Biochemist: Which surface of the target does the binder cover? We have a BrnT family toxin from Cyanophyceae, possibly just one domain, and a nanobody, each numbered sequentially along its chain.

Target: MARSRFYLDRLKSTSNVHFPIEMKYQWDNNKATGNLRKHGIDFADAVSIFKDDLAITIFDERFEEERYVTIGIDALGRVLVVVYTVRGDEIRLISARKATRKEQQQYQEG

Starting nanobody: QVQLQESGGGLVQAGGSLRLSCAASGSTAGLPVMGWYRQAPGKQREFVAISDDDDTNYAGSVKGRFTISRDNAKNTVYLQMNSLEPEDTAVYYCNVEGLLDEYWGQGTQVTVSA

Here is the predicted structure of the unmutated complex.
Amino acid sequence: MARSRFYLDRLKSTSNVHFPIEMKYQWDNNKATGNLRKHGIDFADAVSIFKDDLAITIFDERFEEERYVTIGIDALGRVLVVVYTVRGDEIRLISARKATRKEQQQYQEG
Amino acid sequence: QVQLQESGGGLVQAGGSLRLSCAASGSTAGLPVMGWYRQAPGKQREFVAISDDDDTNYAGSVKGRFTISRDNAKNTVYLQMNSLEPEDTAVYYCNVEGLLDEYWGQGTQVTVSA
């Protein structure tokens, strides 16, 4: 378990999550600026992954404020890993980066 | 379950060089994103450099002077710091970023004297 997929071996739940068509996207501007500097990914571009019907969404129950991770392909053809919270019809992005090769394999095999 | 240990910090004169190392131990398979952050006295922790599969990225203030590299056989990431300035004085932290987890080292002090 701990040796095959380091990150996924620690998950307590995983599901494919479908959001209503009218989700609203938001983020902290300072976090978006920092994410662009660190990872080269603009949050405004990253939200397109939520239209990927094949995206894999993982729920992180370790936090009282629930966090979600979605691995999906964006409108530019990049496979991204996006961390966010959900409250009602609002998605608030926390971070976005390109998937590593191992994560891309998980996406393709999923 | 990953422990990170930084080393290589110390006191150096302006214009000098240091090489920091961060060794990962424990459940180290698949450590895809490793990086360096720093925190100067009275300031918030700031991004310095990141390395993943194919890419590196640097904070603007260190670009051209600092180089991140990895030895995957040793599960170790390095930060080569050249042309050091007093403004580079900080505690430098190793960071590993996973899908759901983030691991931090305890930090190593770098002090650059004028």

Structural biologist: It covers the target's helical R37, K38 and H39, a basic stretch from R97 to R101, and hydrophobic strand residues I58, V69, I71 and V81, with D60 and R62 nearby. Every structure and effect we discuss is computed, not measured.

Biochemist: In the nanobody's CDR3, D101 forms a salt bridge with target R62. What happens to binding with D101H?

Structural biologist: It probably stays level, so we keep aspartate. Histidine hydrogen-bonds to target D60 and R62 and rests against F63, perhaps offsetting the lost bridge.

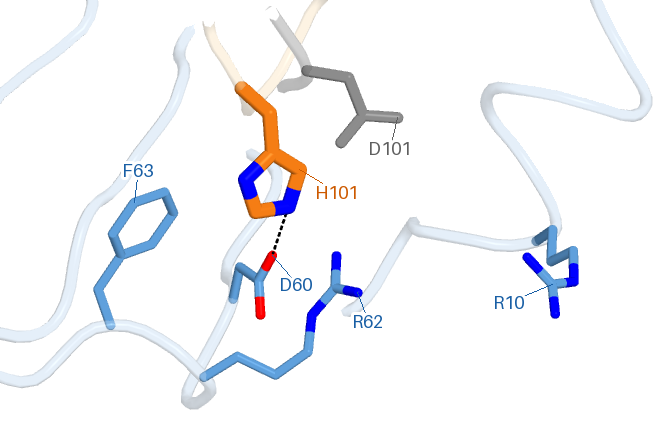
D101H near target D60, R62 and F63, with the old side chain gray, the new one orange and target residues blue. Here and below, any dashes link polar atoms that lie close in one sampled model; the text follows the consensus of the predictions, so the two can differ.

Biochemist: I50 in CDR2 lies against target K38. True or false: I50F would cost some binding.

Structural biologist: True, a loss is predicted, and the change is dropped. The complex has no reliable arrangement, possibly because the ring is too bulky beside the lysine.

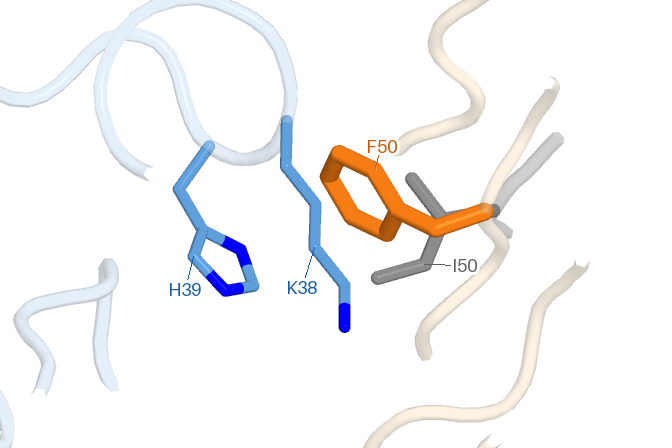
I50F beside target K38 and H39.

Biochemist: V33 in CDR1 touches target R97. How does V33A alter the interaction?

Structural biologist: The predicted interaction is diminished, so valine stays. No dependable placement emerges; alanine may be too small to reach the target.

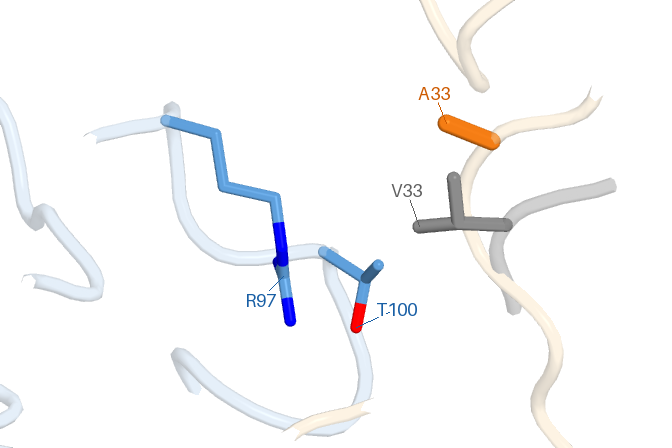
V33A with target R97 and T100.

Biochemist: P32 in CDR1 rests on target T100, while L100 in CDR3 touches target D60 and V69 and makes a backbone hydrogen bond to R62. What does P32A/L100R do?

Structural biologist: Binding probably improves, and this becomes the working design. A32 only grazes the target. R100 keeps the backbone bond and V69 contact and forms a salt bridge with target D60, though it nears the similarly charged R62. Binder V33 leaves target R97 and joins I50 against target H39. Neither change can take the credit alone.

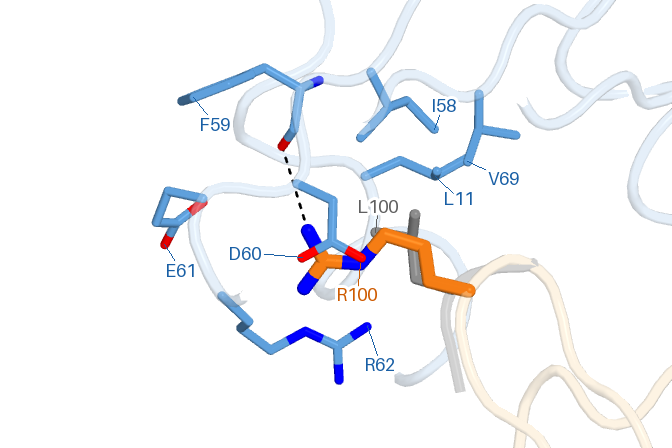
L100R among target D60, R62 and V69.

Biochemist: N95 in CDR3 hydrogen-bonds to target K38. Is it true that N95Y costs binding?

Structural biologist: False; binding is predicted to hold, without a gain, so asparagine remains. Tyrosine also bonds to that lysine, which may be what matters.

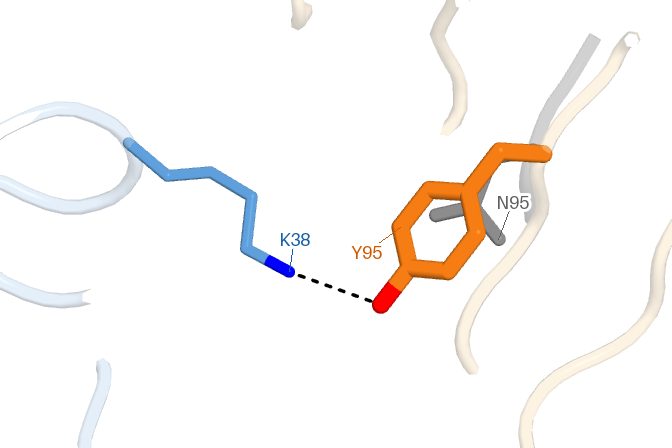
N95Y beside target K38.

Biochemist: D55 in CDR2 makes a salt bridge with target K98. State the effect of D55A.

Structural biologist: The modelled interaction is greatly diminished, and we discard the change. The nanobody sits differently, with alanine just brushing target F63 and R67. The charge pair probably helps fix its orientation.

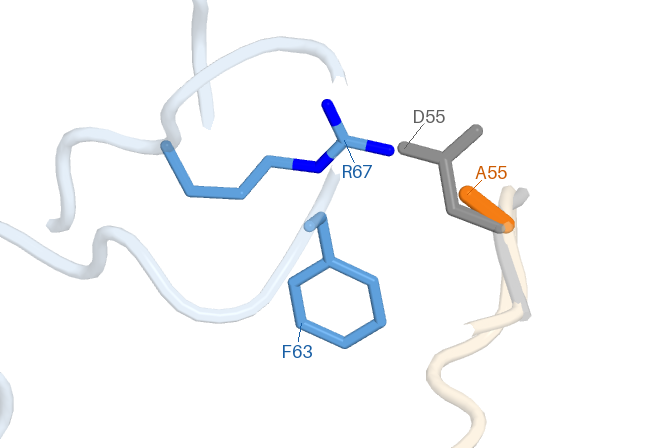
D55A with target F63 and R67, the two models superimposed.

Biochemist: In CDR1, G30 has no steady contact and V33 now touches target H39. What happens with G30V/V33Q?

Structural biologist: Binding probably deteriorates sharply, so both are dropped. The placement becomes uncertain. Losing glycine's flexibility or valine's hydrophobic contact could be responsible, but this step cannot separate them.

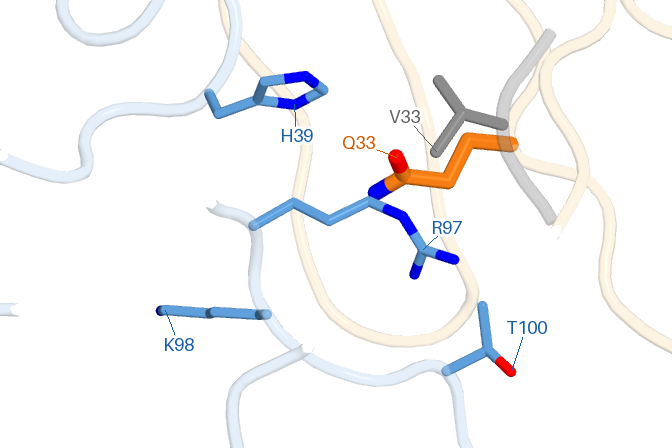
V33Q near target H39, R97 and K98.

Biochemist: The backbone of G98 in CDR3 hydrogen-bonds to target R97. True or false: G98L would cost binding.

Structural biologist: True, with a large predicted loss, so glycine stays. Leucine scarcely reaches that arginine, and binder V33 and I50 lose target H39. Its bulk may shift the neighboring loops.

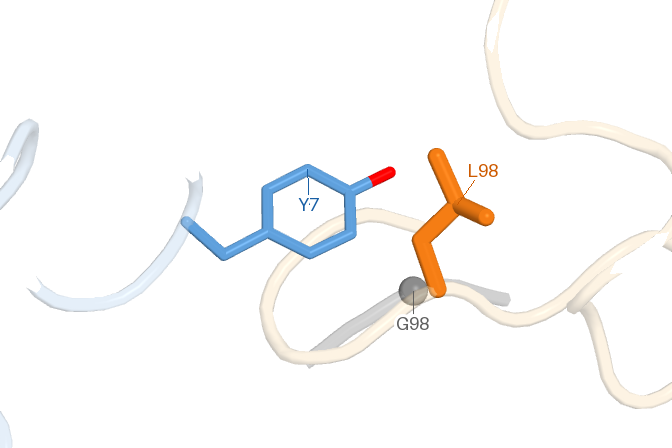
G98L with target Y7.

Biochemist: N57 in CDR2 hydrogen-bonds to the backbone of target R37 and K38. How does N57Y alter things?

Structural biologist: The interaction is expected to be much weaker, and we keep asparagine. No convincing complex forms. A long aromatic side chain presumably cannot reproduce the small amide's close bonds.

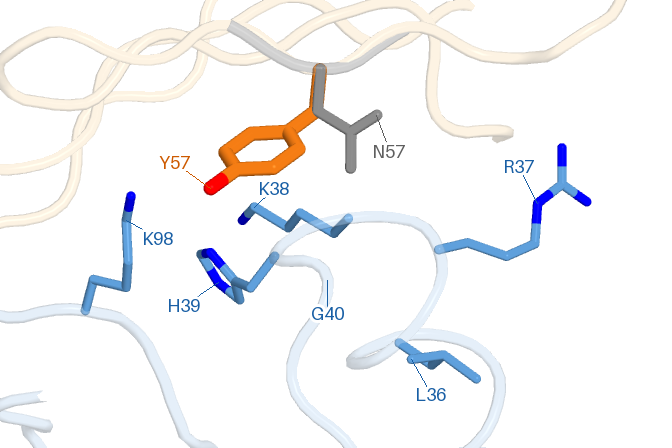
N57Y overlaid on the working design, near target R37, K38 and H39.

Biochemist: E97 in CDR3 forms a salt bridge with target K38. What happens to binding with E97H?

Structural biologist: It probably falls steeply, so glutamate stays. The binding geometry is unresolved; a mostly neutral histidine would leave that lysine without its countercharge.

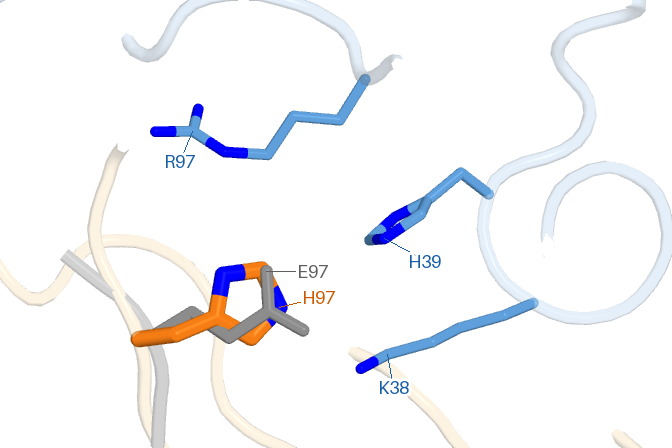
E97H overlaid on the working design, with target K38, H39 and R97.

Biochemist: D53 in CDR2 lies against target T100 and R101 and hydrogen-bonds to the latter's backbone. True or false: D53S loses binding.

Structural biologist: True, the predicted loss is large, and aspartate is retained. The nanobody finds no clear position. Serine is shorter and uncharged, probably a poor match for this basic helix.

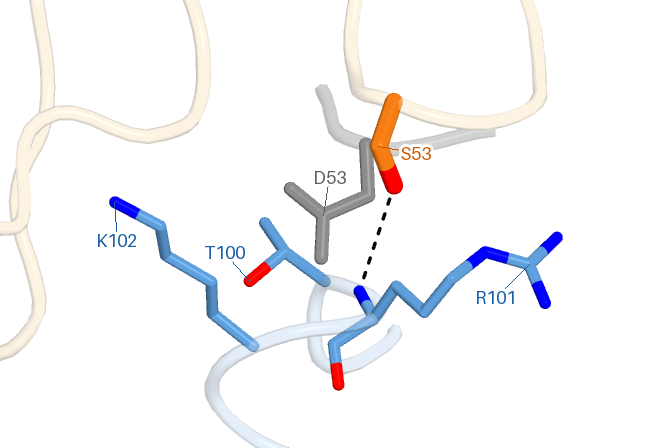
D53S near target T100, R101 and K102.

Biochemist: In CDR1, S27 makes no lasting contact and A32 skims target R97, T100 and E103. State what S27R/A32Y does.

Structural biologist: It greatly diminishes the modelled interaction, so neither is kept. The nanobody repositions: R27 grazes target K102, while Y32 bonds to target D60 and touches V69. Added charge or bulk could be responsible; new contacts need not mean a better interface.

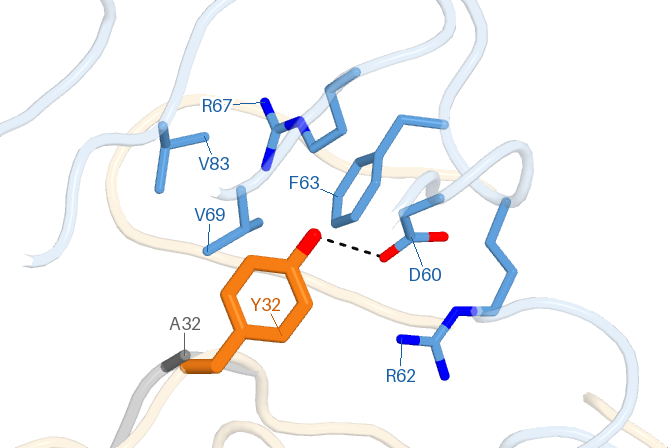
A32Y with target D60, R62 and V69, the two models superimposed.

Biochemist: A59 in CDR2 has no consistent partner. What happens with A59F?

Structural biologist: Binding probably stays level, and alanine remains. The ring settles against target R37, but this apparently peripheral contact adds little.

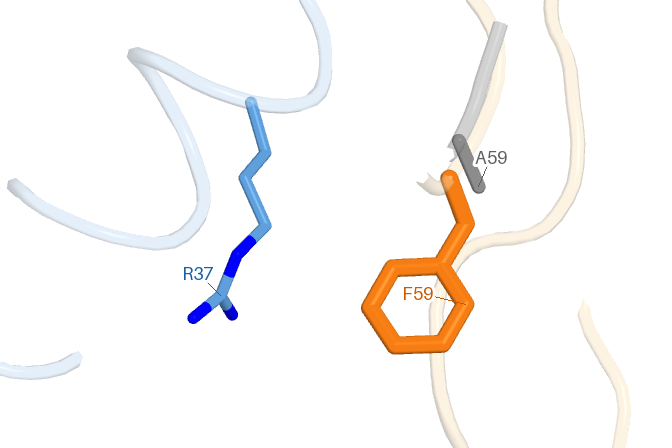
A59F beside target R37.

Biochemist: I50 now touches target K38 and H39. True or false: I50V would cost binding.

Structural biologist: False; a gain is predicted, and valine enters the working design. It touches only K38, and binder N57 loses its bond to target R37. Those contacts don't explain the gain, though a snug site would fit both this and the phenylalanine result.

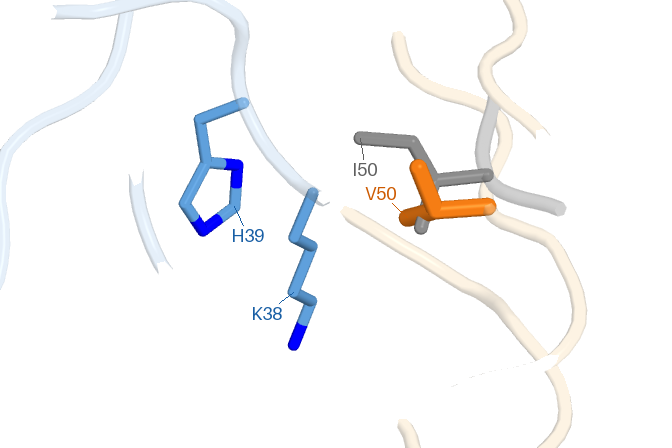
I50V beside target K38 and H39.

Biochemist: With V50 resting on target K38, how does V50D alter the interaction?

Structural biologist: It is predicted to be far weaker, so valine stays. No trustworthy arrangement appears. Despite the lysine's charge, this position seems to need a compact nonpolar group against its hydrocarbon stem.

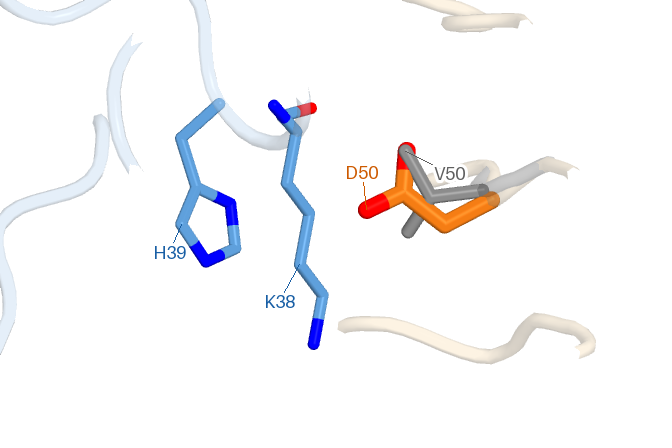
V50D overlaid on the working design, with target K38 and H39.

Biochemist: D101 still pairs with target R62. What happens with D101Y?

Structural biologist: Binding probably deteriorates, and we keep aspartate. Tyrosine merely brushes target F63 and E65, and binder R100 loses its backbone bond to target R62. Histidine still engaged that arginine, which may explain the difference.

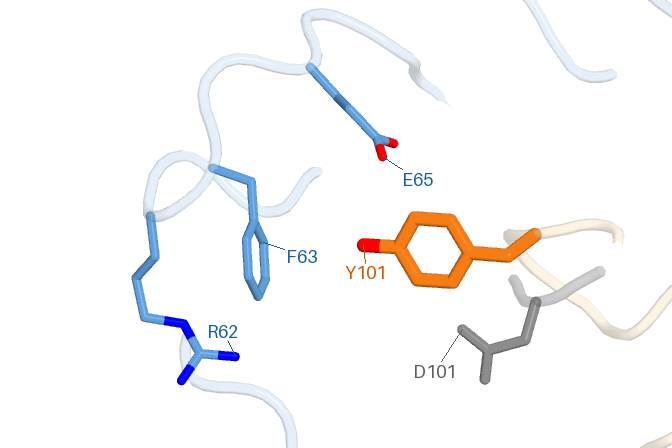
D101Y near target R62, F63 and E65.

Biochemist: R100 has a salt bridge to target D60 and a backbone bond to the similarly charged R62. True or false: R100A costs binding.

Structural biologist: False; predicted binding is retained but no better, so arginine stays. Alanine makes only glancing contacts, while binder D53 gains a salt bridge with target R101. The D60 bridge looks dispensable, perhaps offset by repulsion from R62.

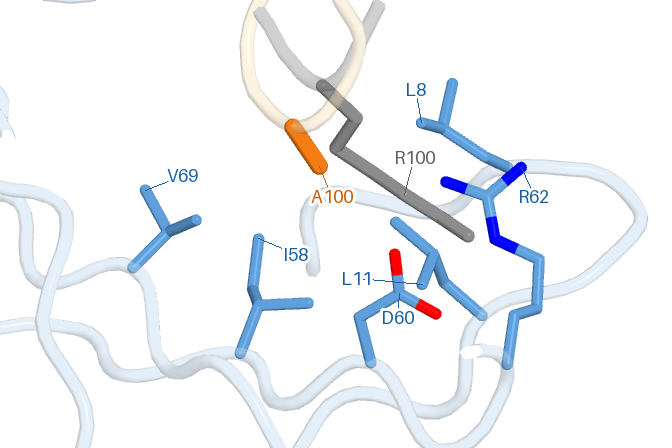
R100A among target D60, R62 and V69.

Biochemist: G98 now only grazes target R97. State how G98T alters the interaction.

Structural biologist: The predicted interaction is enhanced, and we keep threonine. Its backbone bonds to target R97, and binder E97 gains a salt bridge with that arginine and a hydrogen bond to target H39. The short, branched side chain may steady the loop where the longer leucine disturbed it.

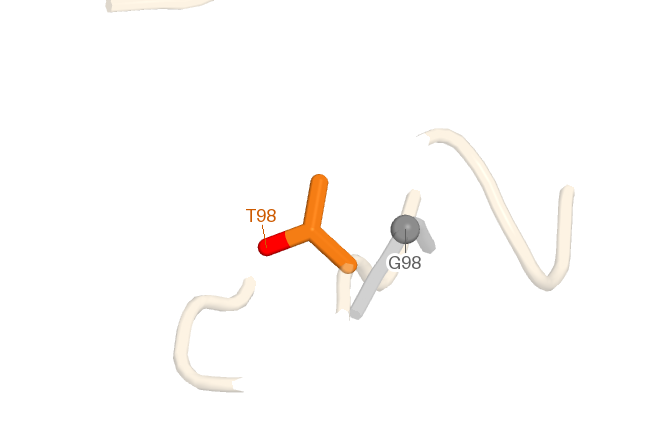
Close-up of G98T, with no target residue near enough to be drawn.

Biochemist: Which design is best overall?

Structural biologist: The one carrying P32A/I50V/G98T/L100R, with a confidently modelled interface and far better predicted binding than the start.

Final nanobody: QVQLQESGGGLVQAGGSLRLSCAASGSTAGLAVMGWYRQAPGKQREFVAVSDDDDTNYAGSVKGRFTISRDNAKNTVYLQMNSLEPEDTAVYYCNVETLRDEYWGQGTQVTVSA

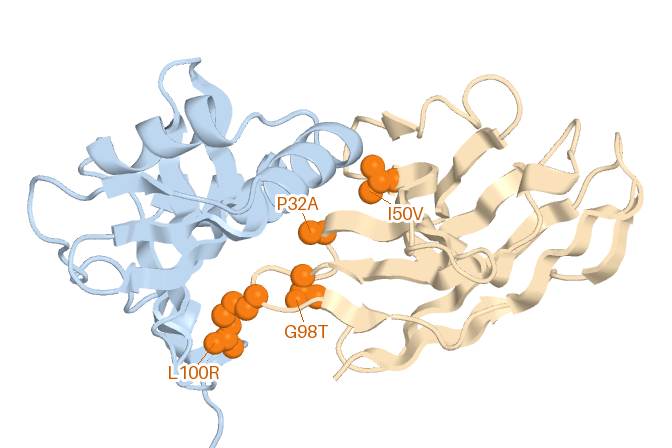
The final complex, target pale blue and binder pale orange, with side chains that differ from the start as orange spheres.

Biochemist: So what does this target want from a binder?

Structural biologist: The predictions favor surrounding target K38 with an acid at binder position 97, hydrogen-bonding groups at 57 and 95, and a compact hydrophobic residue at 50. They favor aspartates at 53 and 55 facing the basic stretch, valine at 33, threonine at 98, and a residue at 101 that engages target R62.

Binder Y37 and F47 also meet target K38, D54 pairs with target R101, and L99 covers the hydrophobic strands, though none of these was varied. Positions 59 and 100 appear tolerant. The predictions argue against removing the acids at 53, 55 or 97, placing charge at 50, or adding large side chains at 50, 57 or 98.